# Antibody Fv substitutions against a Roseobacteraceae DUF465 domain-containing protein

Target: MNSRLTTRATSLDARANALASRKQRLDAEIDAEMIRPAPCHLQLGKLKRSKLRLKDEIAEIEGVLSTVQRARLERRAS

Starting heavy (HC) and light (LC) chains, each numbered sequentially: VH: EVQLVESGGGLVQPGGSLRLSCAASGLTLSSYIMSWVRQAPGKGLEWVSVFRRSGLTNNADSVKGRFTISRDNSKNTLYLQMNSLRAEDTAVYYCARRGTGYGMDVWGQGTTVTVSS VL: DIQMTQSPSSLSASVGDRVTITCRASQSIIFTLNWYQQKPGKAPKLLIYADDILESGVPSRFSGSGSGTDFTLTISSLQPEDFAIYYCQENYFSTDTYTFGPGTKVDIK

Here is the predicted structure of the unmutated complex.
Amino acid sequence: MNSRLTTRATSLDARANALASRKQRLDAEIDAEMIRPAPCHLQLGKLKRSKLRLKDEIAEIEGVLSTVQRARLERRAS
Amino acid sequence: EVQLVESGGGLVQPGGSLRLSCAASGLTLSSYIMSWVRQAPGKGLEWVSVFRRSGLTNNADSVKGRFTISRDNSKNTLYLQMNSLRAEDTAVYYCARRGTGYGMDVWGQGTTVTVSS
Amino acid sequence: DIQMTQSPSSLSASVGDRVTITCRASQSIIFTLNWYQQKPGKAPKLLIYADDILESGVPSRFSGSGSGTDFTLTISSLQPEDFAIYYCQENYFSTDTYTFGPGTKVDIK
């Protein structure tokens, strides 16, 4: 097994987990803003866009990790 | 067969506007991250704009505020609206798909935009 | 923003030569370095993605190597159809950038 590939995959997975934690904190900020007596529409818009950006990045990290793992398995099987 | 076909290029004066189209066949555009990439005559490749699966977009700094990427899912077509065009926007414009490994694995043949007095 | 450099900017080589092109990113990137080939009047063609994975249908004489900031495209035995311009491209998600290197032209010696 190539330890450099395993190390890179672990590093990128750790990043995806950190982004998931940040996304959870954004969810809490959105909820807090929504329960204020006069929620700011512009602030909600900014928070929701930030959440979408994190969701996209997490999905792309998970997609590339899946693609690399599949490519490694196909090379070993051949 | 997966294919991207760009159209809408032409000659336009500085300050003018143009809308490029990228028609897709053999793929559903909404399933992929899509980009516009341009190449000025005799120069290298330059990323211009991205349309993510979520619908979020981003533009290169050189075109921010002037170019708008959009997608019409019912027509399976990507667009680039280019406003306030400048001579340095003269280029061949490519539409490209990011594949499962996120390399740009499908490209159109390009459409030429010339911005000249 | 990530800056990309390539070396050399051009080279001349003979059929059968081993050719090495390098690419340097200003920040460490993971699994998001791609290589493209472009011939005159044609769209770029993806050769290598995710740092070192060969795209389907690309000849095995092409290989990618490197990680972090330093990456290499190698052509083990240059063929007549390989005379082209080669671009590296970063695709690192967190910076929302898709920067191409300036290109390396491979010409007939």

All structures here were computed, and each outcome reflects a prediction about the interface, not an affinity measurement.

## The light-chain loops and their heavy-chain neighbours

Trial 1 changed R to K at HC position 53 and I to E at LC position 53. The modelled interaction got stronger. LC I53 had rested against target V68 and A71; glutamate kept V68 and formed salt bridges with target R72 and R75, a plausible benefit of placing an acid beside arginines. HC R53 had only grazed target E60, and lysine made no lasting contact. Both substitutions entered the reference.

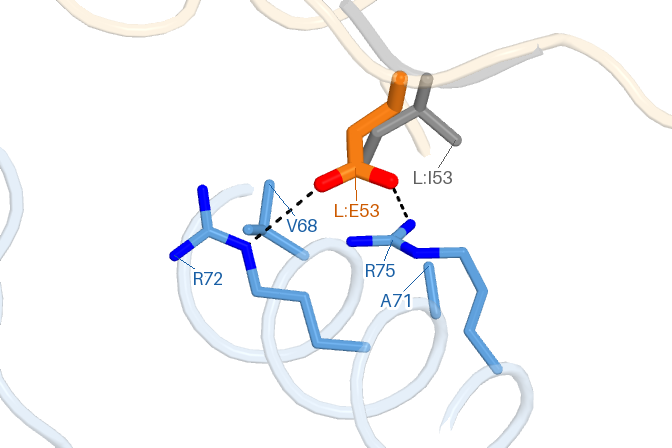
LC I53E with target V68, A71, R72 and R75, with the old side chain gray, the new one orange and target residues blue. Dashes in these pictures mark polar contacts in a single prediction; a bond that most other predictions lack is treated as absent in the text.

Trial 2 changed Y to L at HC position 102 and F to R at LC position 93, and the modelled interaction weakened. LC F93 had lain against target L12, E57, E60, I61 and V64, whereas arginine just brushed target R15. HC L102 kept target E60 but lost G63 and V64. Giving up both rings probably cost too much packing, and the reference stayed.

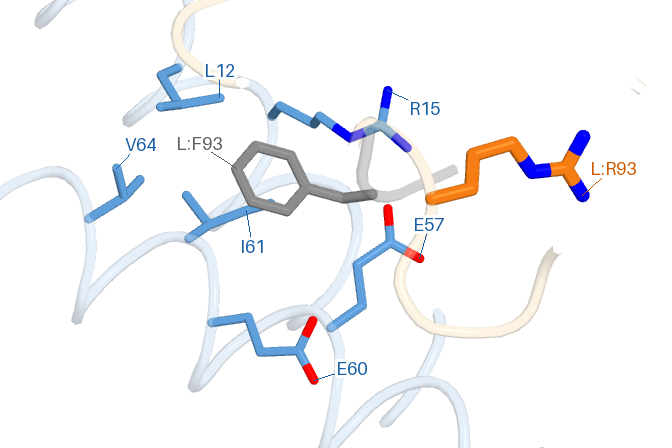
LC F93R with target L12, R15, E57, E60, I61 and V64.

Trial 3 paired L to V at HC position 56 with F to D at LC position 93. The modelled interaction became much weaker, with no reliable binding arrangement. HC L56 had covered target L52 and R53, which valine may have been too short to reach. Aspartate would have replaced a ring with negative charge beside target E57 and E60.

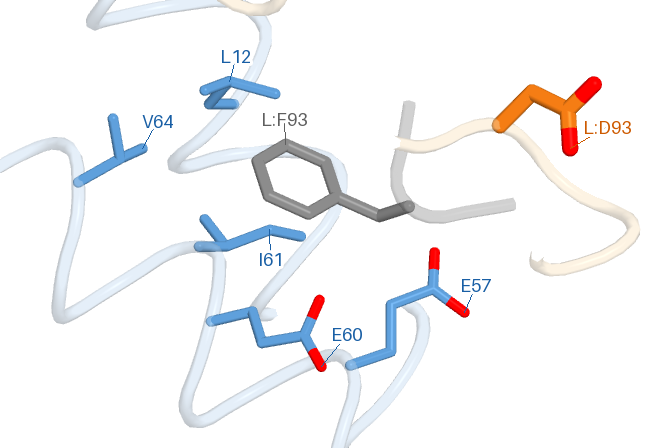
LC F93D, overlaid on the reference pose, with target L12, E57, E60, I61 and V64.

Trial 4, L to Y at HC position 56 and F to D at LC position 31, left the modelled interaction far weaker and the binder's placement uncertain. LC F31 had occupied a largely nonpolar patch of target R8, A9, L12, V64, L65 and V68. Burying an acid there would probably be costly, though the bulkier HC tyrosine could have contributed.

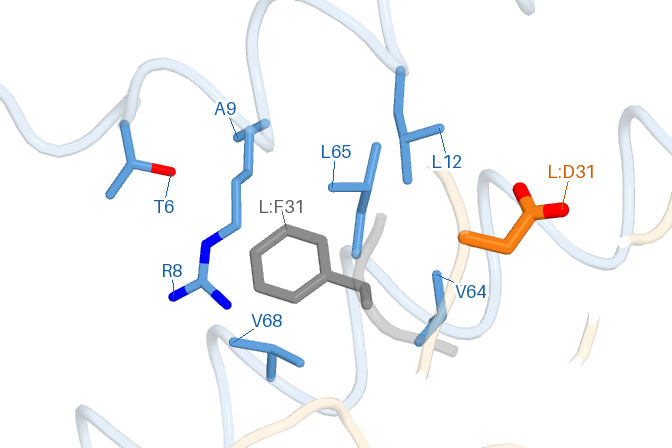
LC F31D, overlaid on the reference pose, with target T6, R8, A9, L12, V64, L65 and V68.

Trial 5 changed S to T at HC position 54 and F to W at LC position 93. The modelled interaction weakened sharply, and no dependable pose emerged. HC S54 had hydrogen-bonded to target D56, which threonine could also do in principle. Tryptophan may have been too large for the site around target I61, but that was not tested alone.

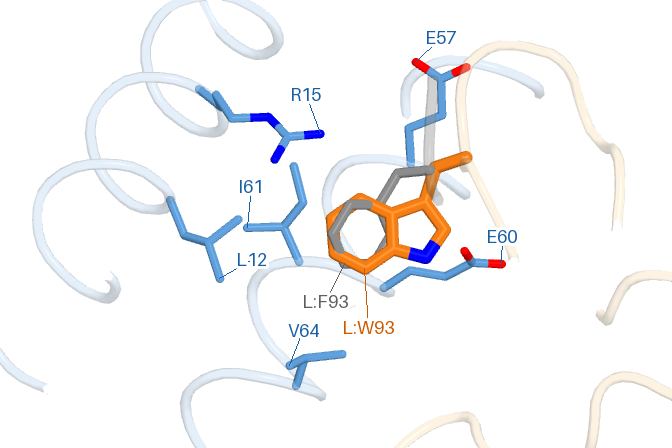
LC F93W with target L12, R15, E57, E60, I61 and V64.

In trial 6, D to S at LC position 52 and S to K at LC position 94 made the modelled interaction weaker. Serine lost the aspartate's salt bridge to target R8. LC S94 had lightly touched target R15 and E57, while lysine pressed its positive charge close to R15. Both changes looked electrostatically unfavorable.

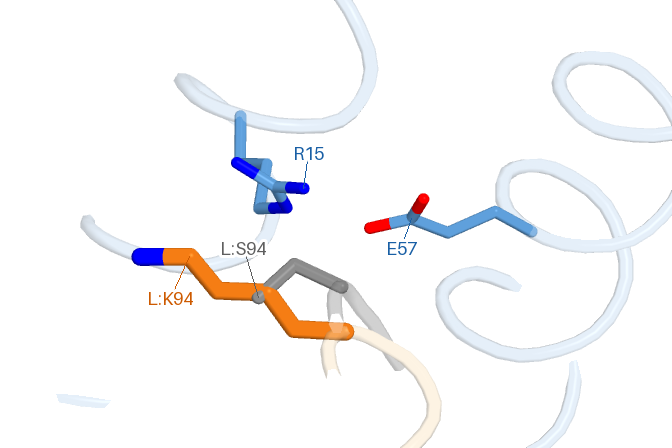
LC S94K with target R15 and E57.

## CDR-H3 and the light-chain contacts

Trial 7 changed T to H at HC position 100 and G to H at HC position 101. A much weaker modelled interaction resulted. Position 100 kept its backbone hydrogen bond to target T67, and position 101 went from skimming target V64 and T67 to skimming T67 alone. These small differences did not explain the loss.

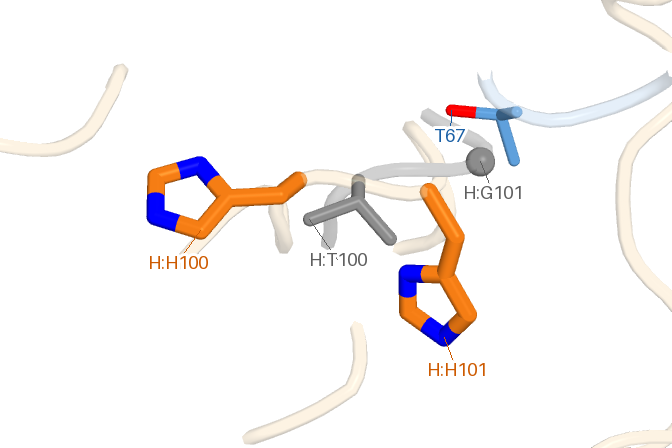
HC T100H and G101H with target T67.

Trial 8 combined D to Q at LC position 52 with F to V at LC position 93, greatly weakening the modelled interaction. Glutamine gave up the salt bridge to target R8 and only grazed R75. Valine still met target E57 and E60 but missed L12, I61 and V64, suggesting that a small hydrophobic side chain could not replace the ring.

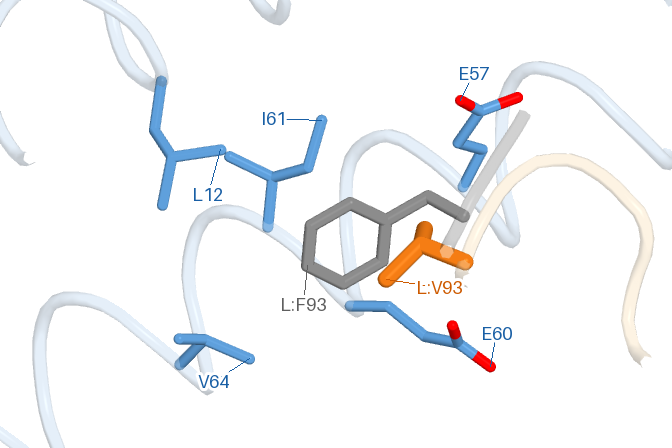
LC F93V with target L12, E57, E60, I61 and V64.

Trial 9 changed G to R at HC position 99 and F to W at LC position 31. The modelled interaction grew stronger. Tryptophan traded target L65 for L5 while keeping R8, A9, L12, V64 and V68, so its broader ring may have suited the patch. Neither residue at HC position 99 made steady target contact, but the loop's contacts changed: HC T100 lost its hydrogen bond to target T67 and settled against A59 and E60, while HC Y102 moved to T67. Either substitution could have mattered, and both joined the reference.

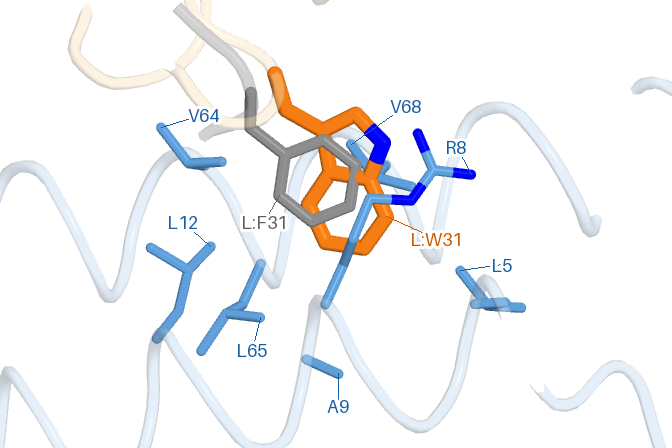
LC F31W with target L5, R8, A9, L12, V64, L65 and V68.

## Around the target's acidic patch and nonpolar face

Trial 10 changed L to G at HC position 56 and F to R at LC position 93. The modelled interaction was weaker, and the binder adopted a different pose. Glycine lost the packing against target L52 and R53. Arginine only brushed target K55, whereas LC F93 had covered E57, E60 and I61. Those contacts may have helped set the binder's orientation.

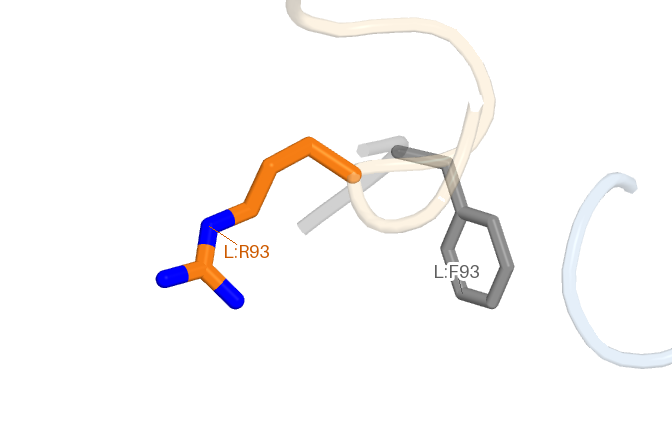
LC F93R, with the old binder overlaid on the new pose and no target residue near enough to draw.

With R to H at HC position 52 and F to R at LC position 93, trial 11 gave a far weaker modelled interaction and no trustworthy pose. HC R52 had leaned on target D56 and formed a salt bridge with E60. Shorter and mostly uncharged, histidine was probably a poor replacement, and the LC ring was gone too.

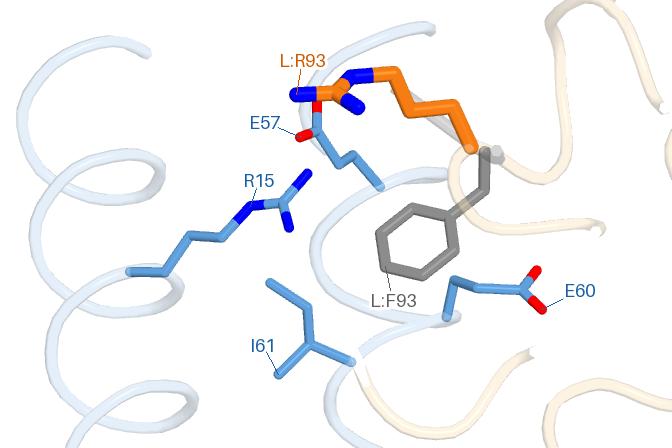
LC F93R, overlaid on the reference pose, with target R15, E57, E60 and I61.

Trial 12 repeated Y to L at HC position 102 and F to R at LC position 93 on the updated reference. This time the modelled interaction got much weaker. The pose shifted, HC position 102 lost target T67, and LC position 93 lost target E57, E60 and I61. Nearby acids were evidently not enough to hold the arginine against the target.

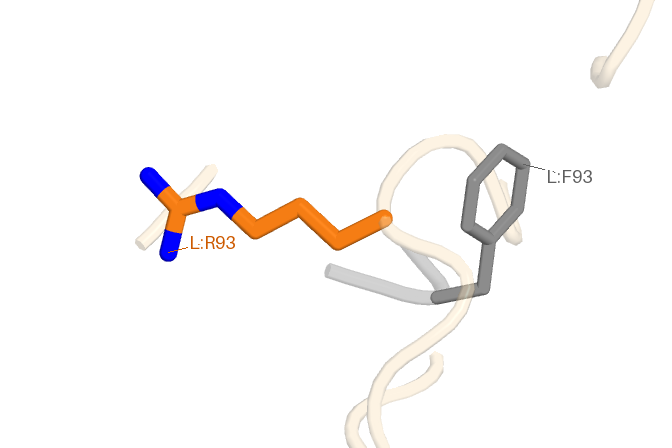
LC F93R, with the old binder overlaid on the new pose and no target residue near enough to draw.

Trial 13 changed R to H at HC position 52 and W to F at LC position 31. The modelled interaction weakened greatly, leaving the binder's placement unresolved. Phenylalanine had occupied the patch around target L12 in earlier designs, so suspicion fell more on losing the HC R52 salt bridge to target E60.

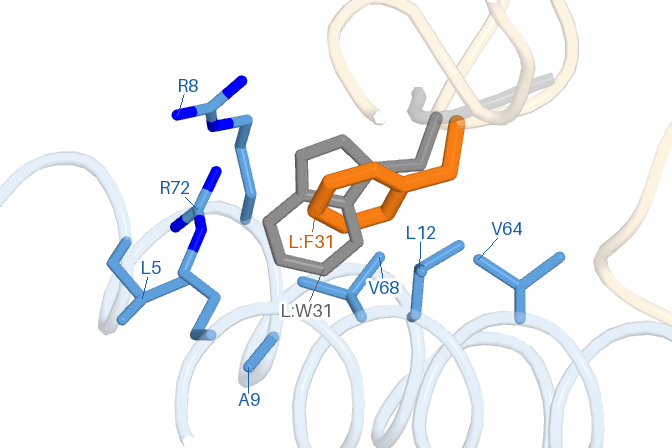
LC W31F, overlaid on the reference pose, with target L5, R8, A9, L12, V64, V68 and R72.

Trial 14 brought R to S at HC position 98 and A to R at LC position 50. Again the modelled interaction was much weaker, without a credible pose. HC R98 had supplied a salt bridge to target E60 that serine could not make. LC A50 had sat at the edge of target V68, where arginine may have lacked room.

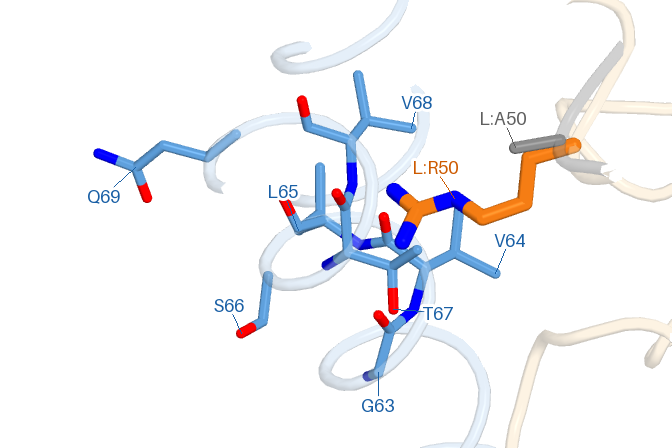
LC A50R, overlaid on the reference pose, with target G63, V64, L65, S66, T67, V68 and Q69.

Trial 15 changed L to G at HC position 56 and W to F at LC position 31, producing a weaker modelled interaction. Glycine only skimmed target L52 and D56, where leucine had packed against L52 and R53. Phenylalanine kept the tryptophan's contacts except target L5. Reduced packing at either site could have been responsible.

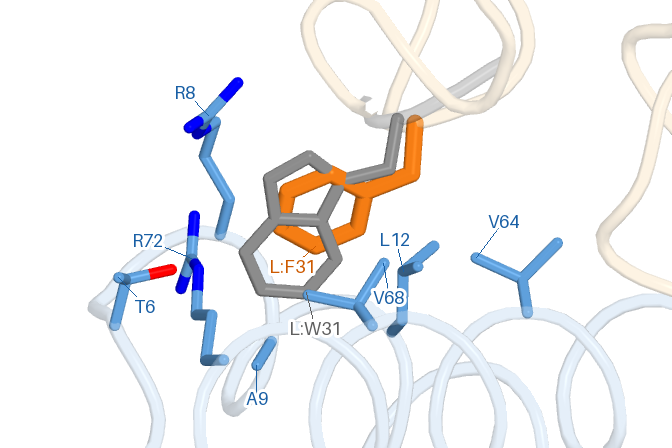
LC W31F with target T6, R8, A9, L12, V64, V68 and R72.

In trial 16, S to T at HC position 54 and Y to D at HC position 102 weakened the modelled interaction considerably. Threonine kept the hydrogen bond to target D56 and added packing against L52, K55 and D56. Aspartate replaced the ring's packing on target T67 with a hydrogen bond. The contacts offered no clear explanation, although losing aromatic surface may have hurt.

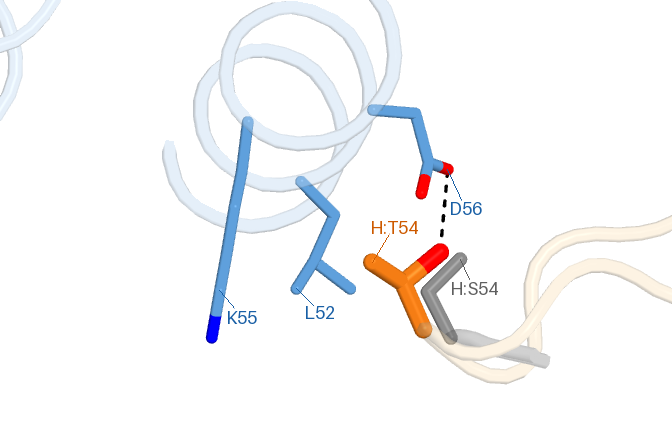
HC S54T with target L52, K55 and D56.

Trial 17 changed R to D at HC position 52 and A to I at LC position 50. The modelled interaction was far weaker, with no convincing arrangement. The charge reversal would have set an acid against target D56 and E60, where arginine had been complementary. Isoleucine may also have crowded target V68.

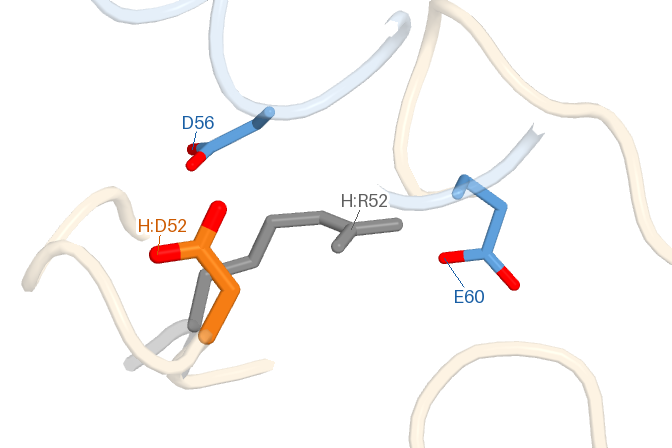
HC R52D, overlaid on the reference pose, with target D56 and E60.

## What the predictions favor

The best design came from trial 9 and carried HC R53K and G99R with LC I53E and F31W. Its modelled interaction was much stronger than the starting design's, though the predicted interface was only moderately confident.

Final sequences: VH: EVQLVESGGGLVQPGGSLRLSCAASGLTLSSYIMSWVRQAPGKGLEWVSVFRKSGLTNNADSVKGRFTISRDNSKNTLYLQMNSLRAEDTAVYYCARRRTGYGMDVWGQGTTVTVSS VL: DIQMTQSPSSLSASVGDRVTITCRASQSIIWTLNWYQQKPGKAPKLLIYADDELESGVPSRFSGSGSGTDFTLTISSLQPEDFAIYYCQENYFSTDTYTFGPGTKVDIK

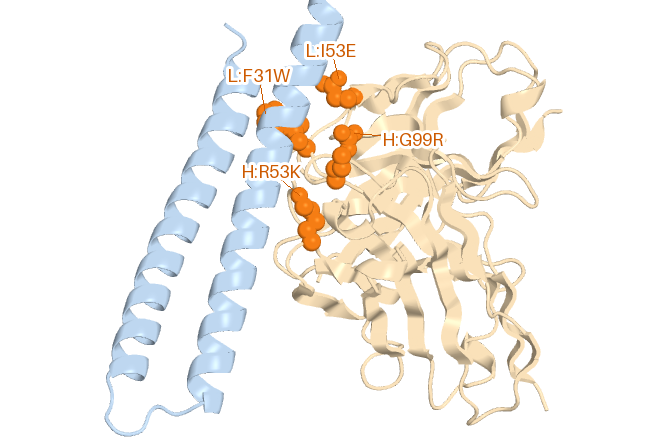
The final complex, with the target pale blue, the binder pale orange and side chains differing from the start as orange spheres.

Because substitutions came in pairs, individual preferences remained inferences. The predictions favored a large aromatic at LC 31 over the patch around target L12, V64 and V68, and phenylalanine at LC 93 against target I61. They also favored complementary charges: arginines at HC 52 and 98 for target E60, and glutamate at LC 53 near target R75. Around these, HC S54 hydrogen-bonded to target D56, HC L56 covered target L52 and R53, and HC Y102 lay against target T67.

Designs fared worse in the predictions when they put an acid at LC 31, replaced LC F93 or HC Y102, or removed the HC arginines facing target E60. Other changes to avoid were loss of the acid at LC 52, lysine at LC 94 beside target R15, and extra bulk at LC 50 or HC 100 and 101.